# Swapping loop residues in a nanobody against a Pseudoalteromonas ABM domain protein

The surface this nanobody covers runs from a helical face of its target, across a loop and onto a β-strand. The helices offer long polar side chains such as glutamine, glutamate and lysine, while the loop and strand offer leucines and accessible backbone. The target is an ABM domain-containing protein from Pseudoalteromonas.

Target sequence: MSTNYVEIATFKLANGVTEADFLEQNEHFMAYIKAQPGLLYRSVSKHADSGVYTDLVYWNTLDDAKRVQAAFEHEPVCQQFAALIDKDSLSLALTEVVAQTPCSE

Starting nanobody: QVKLEESGGGSVQAGGSLRLSCAASGHISSTKAMGWFRQVPGKEREGVARISTLYGSTWYADSVRDRFTISQDNAKNTVYLQMNSLKLEDTAIYYCTLNSILVRISDEGKYVWGQGTQVTVSS

The predicted pose of the binder on its target:
Amino acid sequence: MSTNYVEIATFKLANGVTEADFLEQNEHFMAYIKAQPGLLYRSVSKHADSGVYTDLVYWNTLDDAKRVQAAFEHEPVCQQFAALIDKDSLSLALTEVVAQTPCSE
Amino acid sequence: QVKLEESGGGSVQAGGSLRLSCAASGHISSTKAMGWFRQVPGKEREGVARISTLYGSTWYADSVRDRFTISQDNAKNTVYLQMNSLKLEDTAIYYCTLNSILVRISDEGKYVWGQGTQVTVSS
């Protein structure tokens, strides 16, 4: 059984990017990431007052997270998604999952 | 702004090894990656290797894969490029770089660049 990891990103949208533009491109990125080996769960949420988005991604292994992060160098869908982010606003954490509740209900 | 200082360049015979070092002048945040580009005079710069600070994930150009290894010592804000089995074609000026992990390799205007160190491989 592998150790799961959670990727936690927070960011604002780049100047001139609307939420509608972001959500449209996010659908393309969602299709890409769903196909990646090791994806367990992803959600994107928004803090309404600040316009900050939180992107949470759960990975089966650390290597899965590393592989997809590295794809941002050359995969067009990753690059198109990244272009919508204010890079100076980005915060990242990658942490080991040590406990979580069951999702069976 | 963070400053980058390369060292370890020099001359070596083909088949030999060199180790390049790059020290950053300040703390490198989790959203950054460091790496190496090289430039043969008269040609465009090309990416050689890159390592993300947080993930530790690496990328290598096809021409150097299996011969070069990038590594980092985050306590010293330093990255290394171990270059083994050097070929004549590896002769170039090698530049240390720092960028956001979201910046594409083709978007060189967003990179922080070192001054470069010469690597010369002779037969």

All structures and binding effects here come from a prediction model, with nothing measured at the bench. Residues are numbered sequentially along each chain, without an antibody scheme. Every swap is in the nanobody's binding loops (CDR1, CDR2 and CDR3), and each mutant is compared with its parent, the best design so far.

## S100W, I101S, V103Y and R104S

In CDR3, Ser100 grazes the target's Lys87, Ile101 rests on its Leu92, Val103 on Lys87 and Arg104 on Gln79. What's the call on these swaps: keep, cut or indifferent?

Cut; predicted binding worsens. The mutant has no reliable pose. Both new serines give up contact surface and the aromatics add bulk, and either could be to blame.

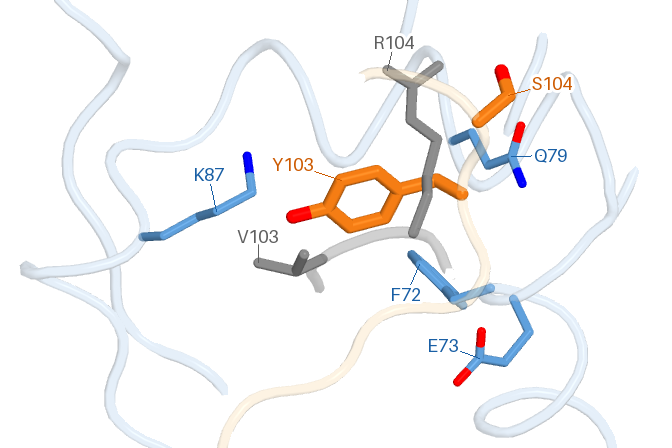
V103Y and R104S overlaid on the parent's pose near target Phe72, Glu73, Gln79 and Lys87, with old side chains gray, new ones orange and target residues blue. The close-ups each come from a single predicted structure, whose polar contacts are dashed; the description keeps to bonds found in a majority of the models.

## T31I, S100P and L102A

Thr31 in CDR1 lies along target Leu90, Ser91 and Leu92, and Ser100 skims Lys87. CDR3's Leu102 sits in a largely hydrophobic patch formed by target Phe72, Ala82, Ile85, Lys87 and Leu90. Tighter or looser after the swaps?

Much looser, the model predicts, with no convincing placement. Alanine probably leaves the patch underfilled, though proline may also distort the loop.

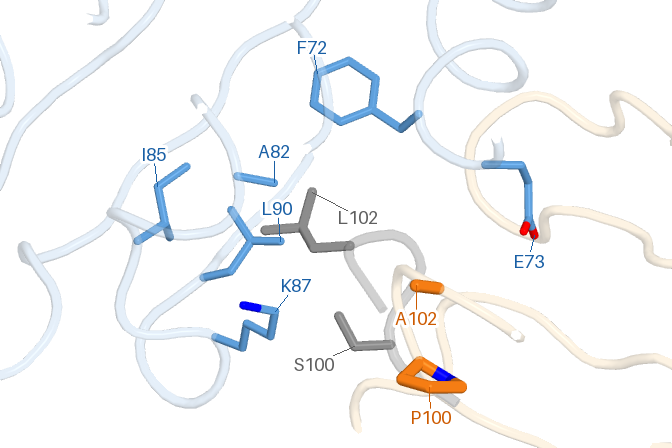
L102A and S100P overlaid on the parent's pose, with target Phe72, Ile85, Lys87 and Leu90.

## S57T

Ser57 in CDR2 hydrogen-bonds to target Gln69. Threonine keeps the hydroxyl and adds a methyl. Is that expected to increase affinity?

No; a decrease is expected, and the pose becomes uncertain. Branching might turn the hydroxyl away from its partner in this setting, but no contacts confirm that.

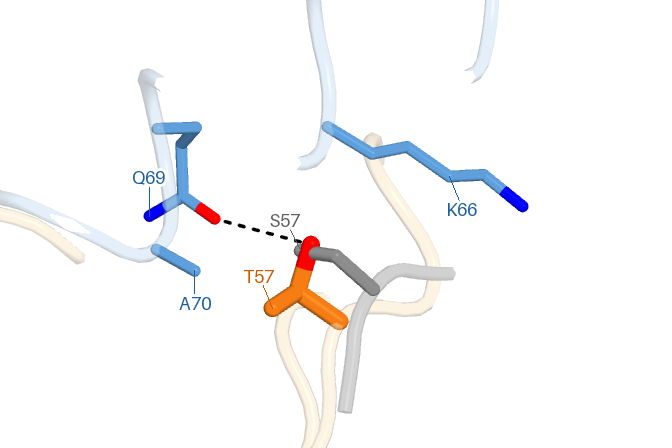
S57T beside target Lys66, Gln69 and Ala70.

## R50N, L54T and L102N

In CDR2, Arg50 forms a salt bridge with target Glu73, and Leu54 covers the target's strand at Leu92, Ala93 and Leu94. Leu102 occupies the hydrophobic patch. Does binding survive small polar replacements intact?

No, it is predicted to weaken, and no clear pose emerges. Burying polar groups where leucines sat is probably costly, and the lost charge may contribute.

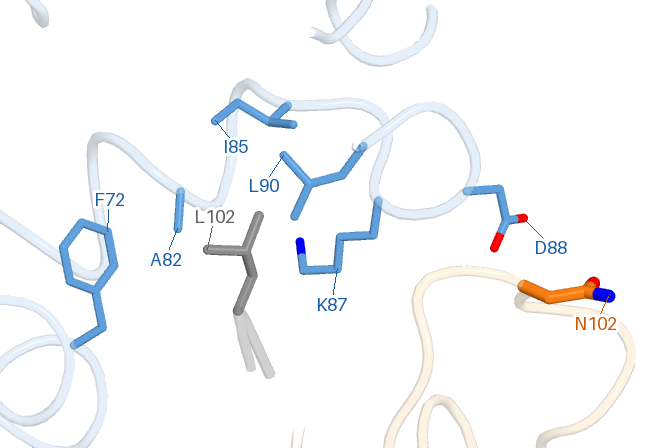
L102N overlaid on the parent's pose, among target Phe72, Ile85, Lys87 and Leu90.

## S100N

Ser100 only just reaches target Lys87. Asparagine is a little longer and ends in an amide. Keep, cut or indifferent?

Keep; predicted binding improves. Asn100 lies against Lys87 and hydrogen-bonds to its backbone, while the binder's Ile101 gains contact with target Gln69. The extra reach seems to turn a glancing touch into an anchor. This mutant becomes the parent.

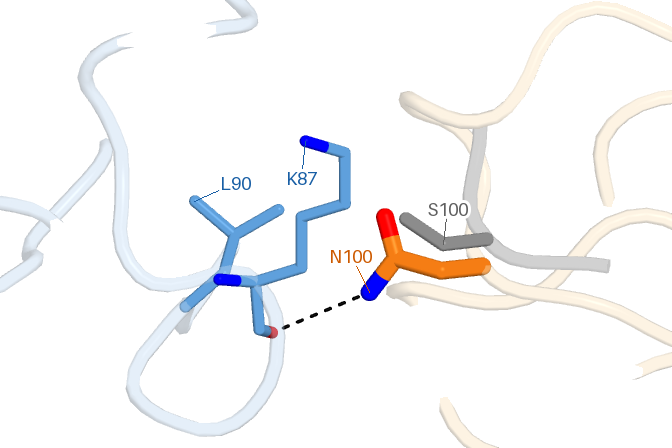
S100N with target Lys87 and Leu90.

## Y55F, N100G and L102F

Tyr55 in CDR2 hydrogen-bonds to target Glu7 and nestles against Ala65, Lys66, Gln69 and Leu94. Asn100 holds the backbone of target Lys87, and Leu102 fills the patch. Do these swaps make binding tighter or looser?

Far looser in the prediction, without a dependable pose. Phe55 and Gly100 lack their predecessors' hydrogen-bonding groups, and Phe102 may fit poorly, but the effects can't be separated.

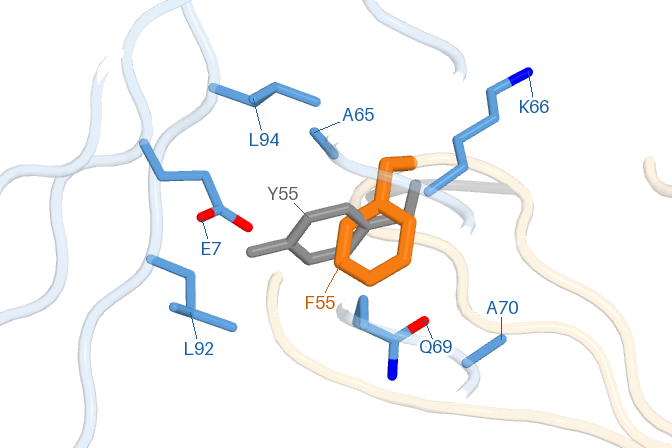
Y55F overlaid on the parent's pose, near target Glu7, Lys66, Gln69 and Leu94.

## S57V, T58I and L102W

In this parent, Ser57 hydrogen-bonds to target Gln69 and the backbone of Lys66. Its neighbor Thr58 makes no lasting contact, and Leu102 sits in the patch. Should we expect larger, greasier side chains to raise affinity?

No; a large drop is expected. The model cannot place the mutant with confidence. Valine has no hydroxyl to offer, and tryptophan may be too big for the patch.

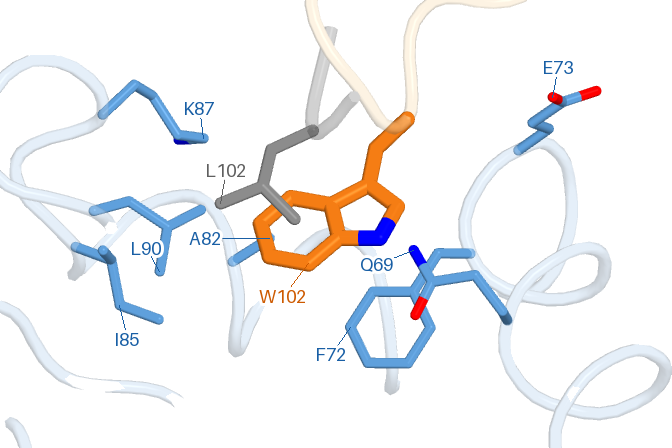
L102W among target Phe72, Ala82, Ile85, Lys87 and Leu90.

## S30D, S52G and L54F

Ser30 in CDR1 hydrogen-bonds to the backbone of target Leu92. In CDR2, Ser52 brushes target Gln69 and Leu54 covers the strand. Does binding come through intact?

No, modelled binding weakens sharply and the pose is unresolved. Aspartate cannot normally donate a hydrogen bond as serine can, and a rigid ring may sit badly on the strand.

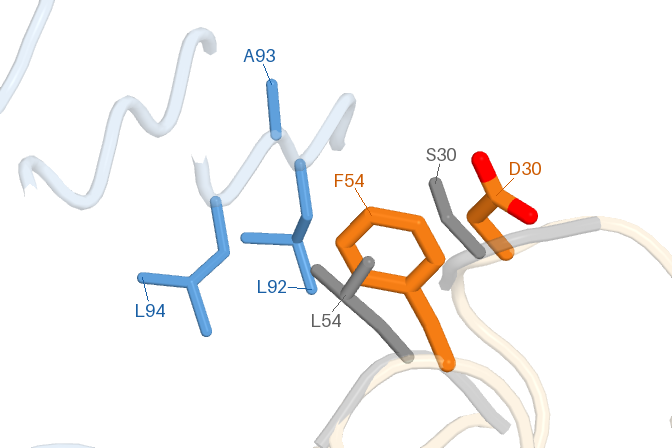
L54F and S30D along target Leu92, Ala93 and Leu94.

## S30N

Here Ser30, bonded to the backbone of target Leu92, trades its hydroxyl for an amide. Is this one to keep, cut or shrug at?

Cut; predicted binding is much worse. Asparagine can still hydrogen-bond, so its length may be awkward among these neighbors, although there is no trustworthy pose to check.

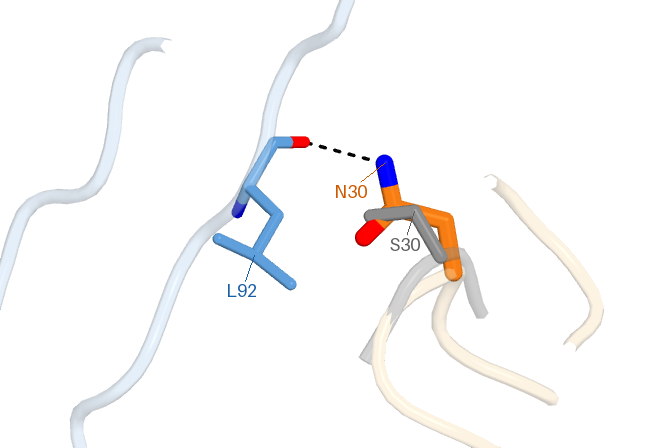
S30N next to target Leu92.

## S57T alongside Asn100

The threonine swap returns on the parent carrying Asn100, where Ser57 bonds to target Gln69 and the Lys66 backbone. Tighter or looser this time?

Much looser, by prediction, and again without a settled pose. Asn100 evidently does not make the added methyl acceptable, and the contacts leave the reason open.

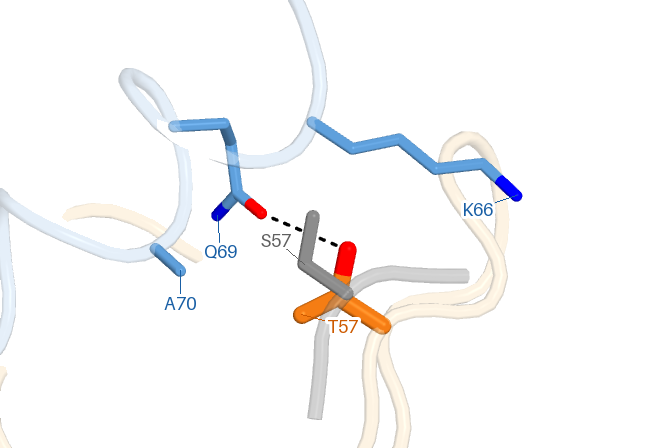
S57T with target Lys66, Gln69 and Ala70.

## L54N, Y55L, S57T and L102W

Leu54 covers the strand, Tyr55 bonds to target Glu7, Ser57 bonds to target Lys66 and Gln69, and Leu102 fills the patch. Is replacing them all expected to increase affinity?

No; a steep decrease is expected, with no credible placement. Disturbing the strand, helix and patch contacts together probably leaves little to hold the nanobody in position.

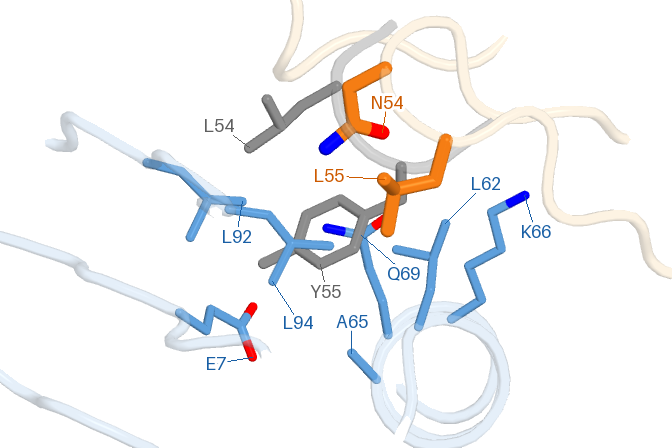
Y55L and L54N near target Glu7, Lys66, Gln69, Leu92 and Leu94.

## L54M, R104S and I105N

Leu54 lies on the strand. In CDR3, Arg104 hydrogen-bonds to target Gln79 and leans on Glu73, which the binder's Ile105 touches and bonds to through its own backbone. Does binding survive these swaps?

No, it is computed to weaken greatly, and the pose is in doubt. Serine is probably too short to reach Gln79, while the other swaps may loosen the packing.

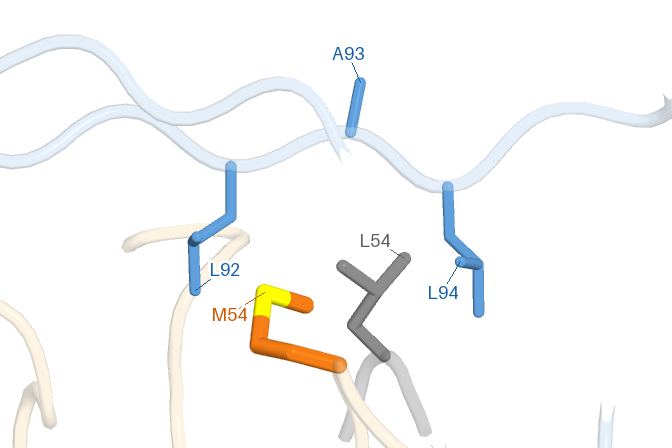
L54M overlaid on the parent's pose, with target Leu92, Ala93 and Leu94.

## S30N, T31N and S57T

Ser30 bonds to the backbone of target Leu92, Thr31 lies along target Leu90 through Leu92, and Ser57 bonds to target Lys66 and Gln69. Your call: keep, cut or indifferent?

Keep; predicted binding improves, and all three swaps pass into the new parent. Asn30 and Asn31 rest on target Leu92 and Leu90 respectively, each hydrogen-bonding to its partner's backbone. Thr57 keeps the Gln69 bond, gives up the one to Lys66 and touches target Ala70. The binder's Tyr55 slips off target Ala65.

S30N and S57T each fare far worse alone on the same parent, so the combination matters. Asn31 may reseat CDR1 in a way that accommodates them, but T31N is never tested by itself.

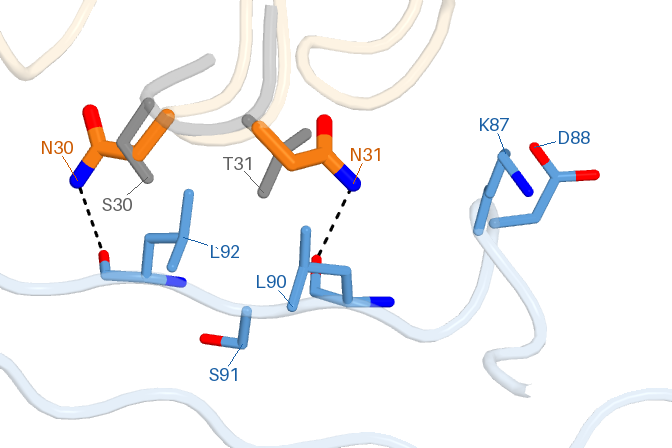
T31N and S30N beside target Leu90, Ser91 and Leu92.

## M34L, L54A and L102F

Met34 in CDR1 has no stable contact with the target, whereas Leu54 covers the strand and Leu102 fills the patch. Tighter or looser?

Far looser, says the model, which finds no firm pose. Alanine likely covers too little of the strand, and phenylalanine may be a poor shape for the patch.

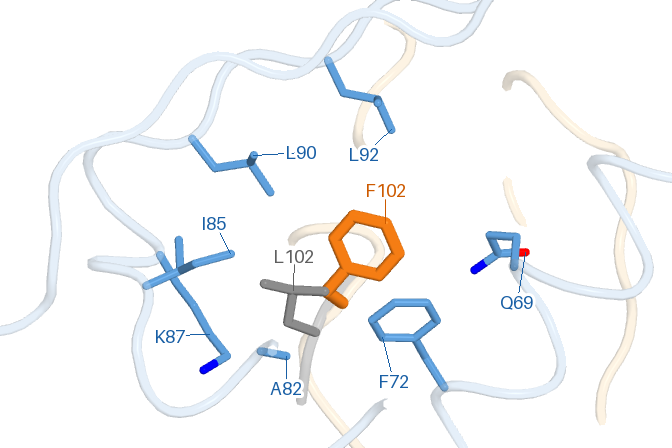
L102F among target Phe72, Ala82, Ile85, Lys87 and Leu90.

## R50S, I101L, L102F and S106F

Arg50 pairs with target Glu73, which CDR3's Ser106 only grazes. Ile101 touches target Gln69 and Leu92, and Leu102 occupies the patch. Is affinity expected to rise?

No; a large fall is expected, and the placement is unreliable. The new aromatic rings may crowd CDR3 against the target. The salt bridge goes too, but its share is unknown.

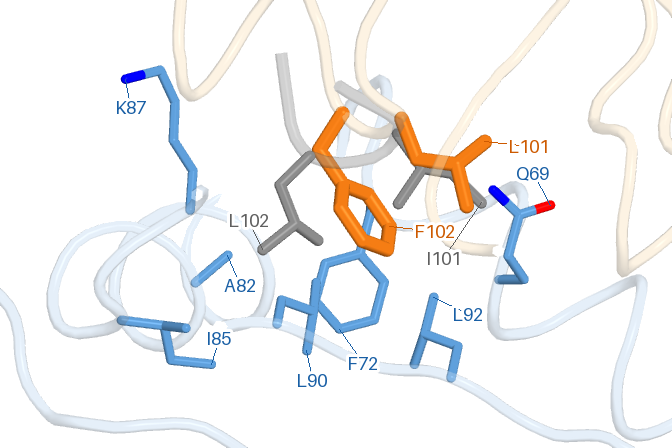
L102F and I101L near target Gln69, Phe72, Ile85, Leu90 and Leu92.

## N30D, R50Y, L54V and N100L

Asn30 and Asn100 bond to the target's backbone at Leu92 and Lys87. Arg50 pairs with target Glu73, and Leu54 lies on the strand. Does binding hold up?

No, predicted binding weakens severely, leaving no well-defined pose. Neither aspartate nor leucine has asparagine's donor group, so the backbone bonds are plausibly lost, and valine has less reach across the strand.

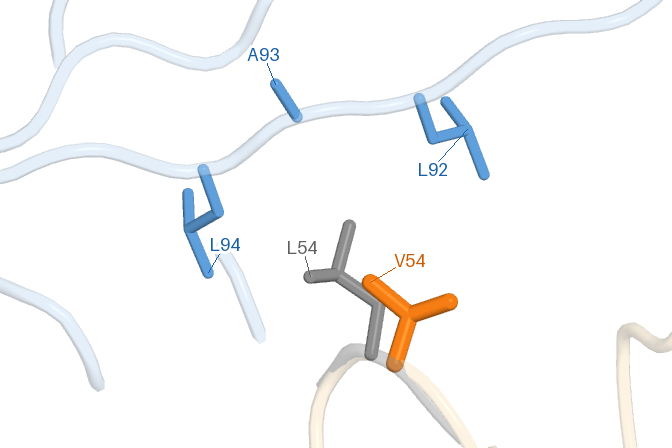
L54V overlaid on the parent's pose, with target Leu92, Ala93 and Leu94.

## T53V, Y55M, N99S and I105L

Tyr55 bonds to target Glu7 and touches Gln69 and Leu94. Ile105 meets target Glu73 through packing and a backbone hydrogen bond. Thr53 in CDR2 and Asn99 in CDR3 make no persistent contact. Keep, cut or indifferent?

Keep; computed binding improves, making this the parent. Met55 forgoes the hydrogen bond and settles among target Glu7, Leu62, Ala65, Lys66 and Gln69. Leu105 retains only the backbone bond, and Val53 and Ser99 stay off the target. The binder's Ser52 gains a hydrogen bond to Gln69, and its Thr57 and Trp59 close around the same residue.

In exchange, Arg50 loses its salt bridge, Ile101 leaves target Leu92 and Leu102 leaves target Phe72. Flexible methionine may let CDR2 sit more snugly on the helix, though no single swap can claim the gain.

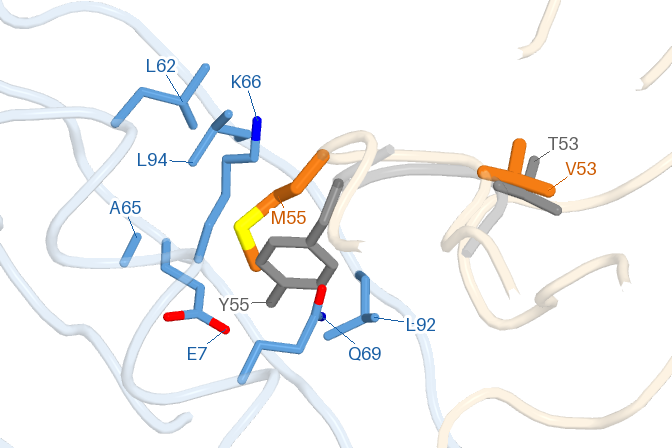
Y55M and T53V with target Glu7, Leu62, Ala65, Lys66 and Gln69.

## N30S, K32Q, M55Y and N100S

Asn30 and Asn100 hold the target's backbone at Leu92 and Lys87, and Met55 lies against the helix. All three revert to their starting residues, while CDR1's Lys32, with no regular contact, becomes glutamine. Tighter or looser?

Much looser, as modelled. Ser30 keeps its bond but loses its packing, and Ser100 hardly reaches Lys87. Tyr55 bonds to target Glu7 again but misses Leu62 and Ala65. The binder's Ser52 loses its bond to target Gln69, and Thr57 its packing on target Gln69 and Ala70.

Arg50's salt bridge and Leu102's contact with target Phe72 both return, suggesting that they are worth less than what is lost.

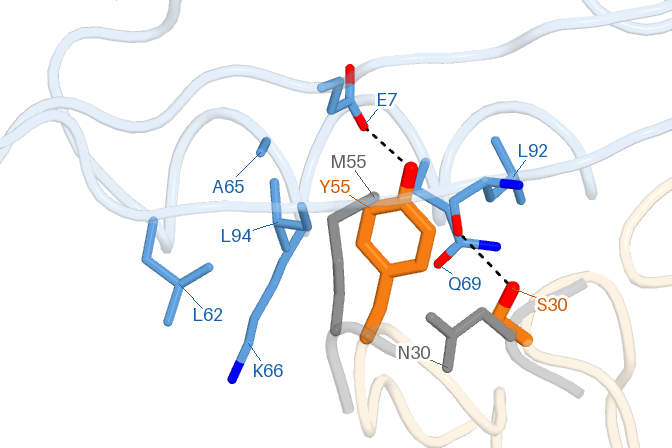
M55Y and N30S with target Glu7, Leu62, Gln69, Leu92 and Leu94.

## S52G, W59R and L105I

Ser52 bonds to target Gln69. Trp59 in CDR2 spans target Gln69, Ala70 and Glu73 and bonds to the Ala70 backbone, while Leu105's backbone bonds to Glu73. Are these swaps expected to increase affinity?

No; a decrease is expected. Gly52 loses contact, Arg59 touches only target Glu73 and His74, and Ile105 scarcely meets Glu73, which the binder's Arg104 also leaves. The salt bridge and Phe72 contact reappear, but apparently cannot offset a poorer fit along the helix.

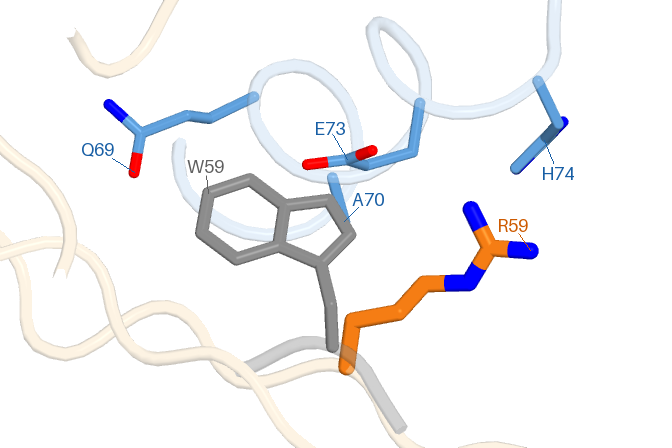
W59R beside target Gln69, Ala70, Glu73 and His74.

## The design with S30N, T31N, T53V, Y55M, S57T, N99S, S100N and I105L

The best design carries these eight swaps. It is predicted to bind far better than the starting nanobody, with moderate confidence in the modelled interface.

Final nanobody: QVKLEESGGGSVQAGGSLRLSCAASGHISNNKAMGWFRQVPGKEREGVARISVLMGTTWYADSVRDRFTISQDNAKNTVYLQMNSLKLEDTAIYYCTLSNILVRLSDEGKYVWGQGTQVTVSS

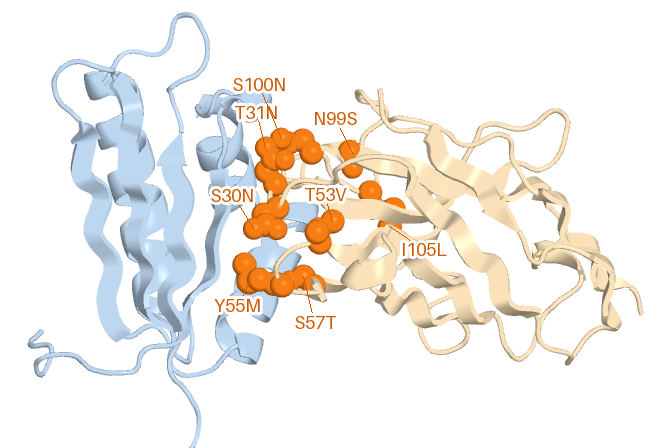
The whole final complex, with the target pale blue, the binder pale orange and side chains that differ from the start as orange spheres.

## What this target wants

Along the target's backbone, the predictions favor neutral amides: asparagines at binder positions 30, 31 and 100, bonding to target Leu92, Leu90 and Lys87. Only Asn100 is shown to help alone. Asn30 and Thr57 are favored when introduced together with Asn31, and disfavored singly.

On the helix, they favor surrounding target Gln69 with small hydroxyl side chains at binder positions 52 and 57, flexible methionine at 55 and tryptophan at 59. CDR3 adds Arg104 against target Gln79, with hydrogen bonds from Leu105's backbone and Ser106 to target Glu73. The Arg50 salt bridge appears dispensable.

For the strand and hydrophobic patch, they favor leucine at binder positions 54 and 102. Every mutant replacing either fares worse, though always with other swaps alongside. The predictions argue against smaller, polar or aromatic residues at those sites, and against removing the side chains that hydrogen-bond to the target's backbone and Gln69.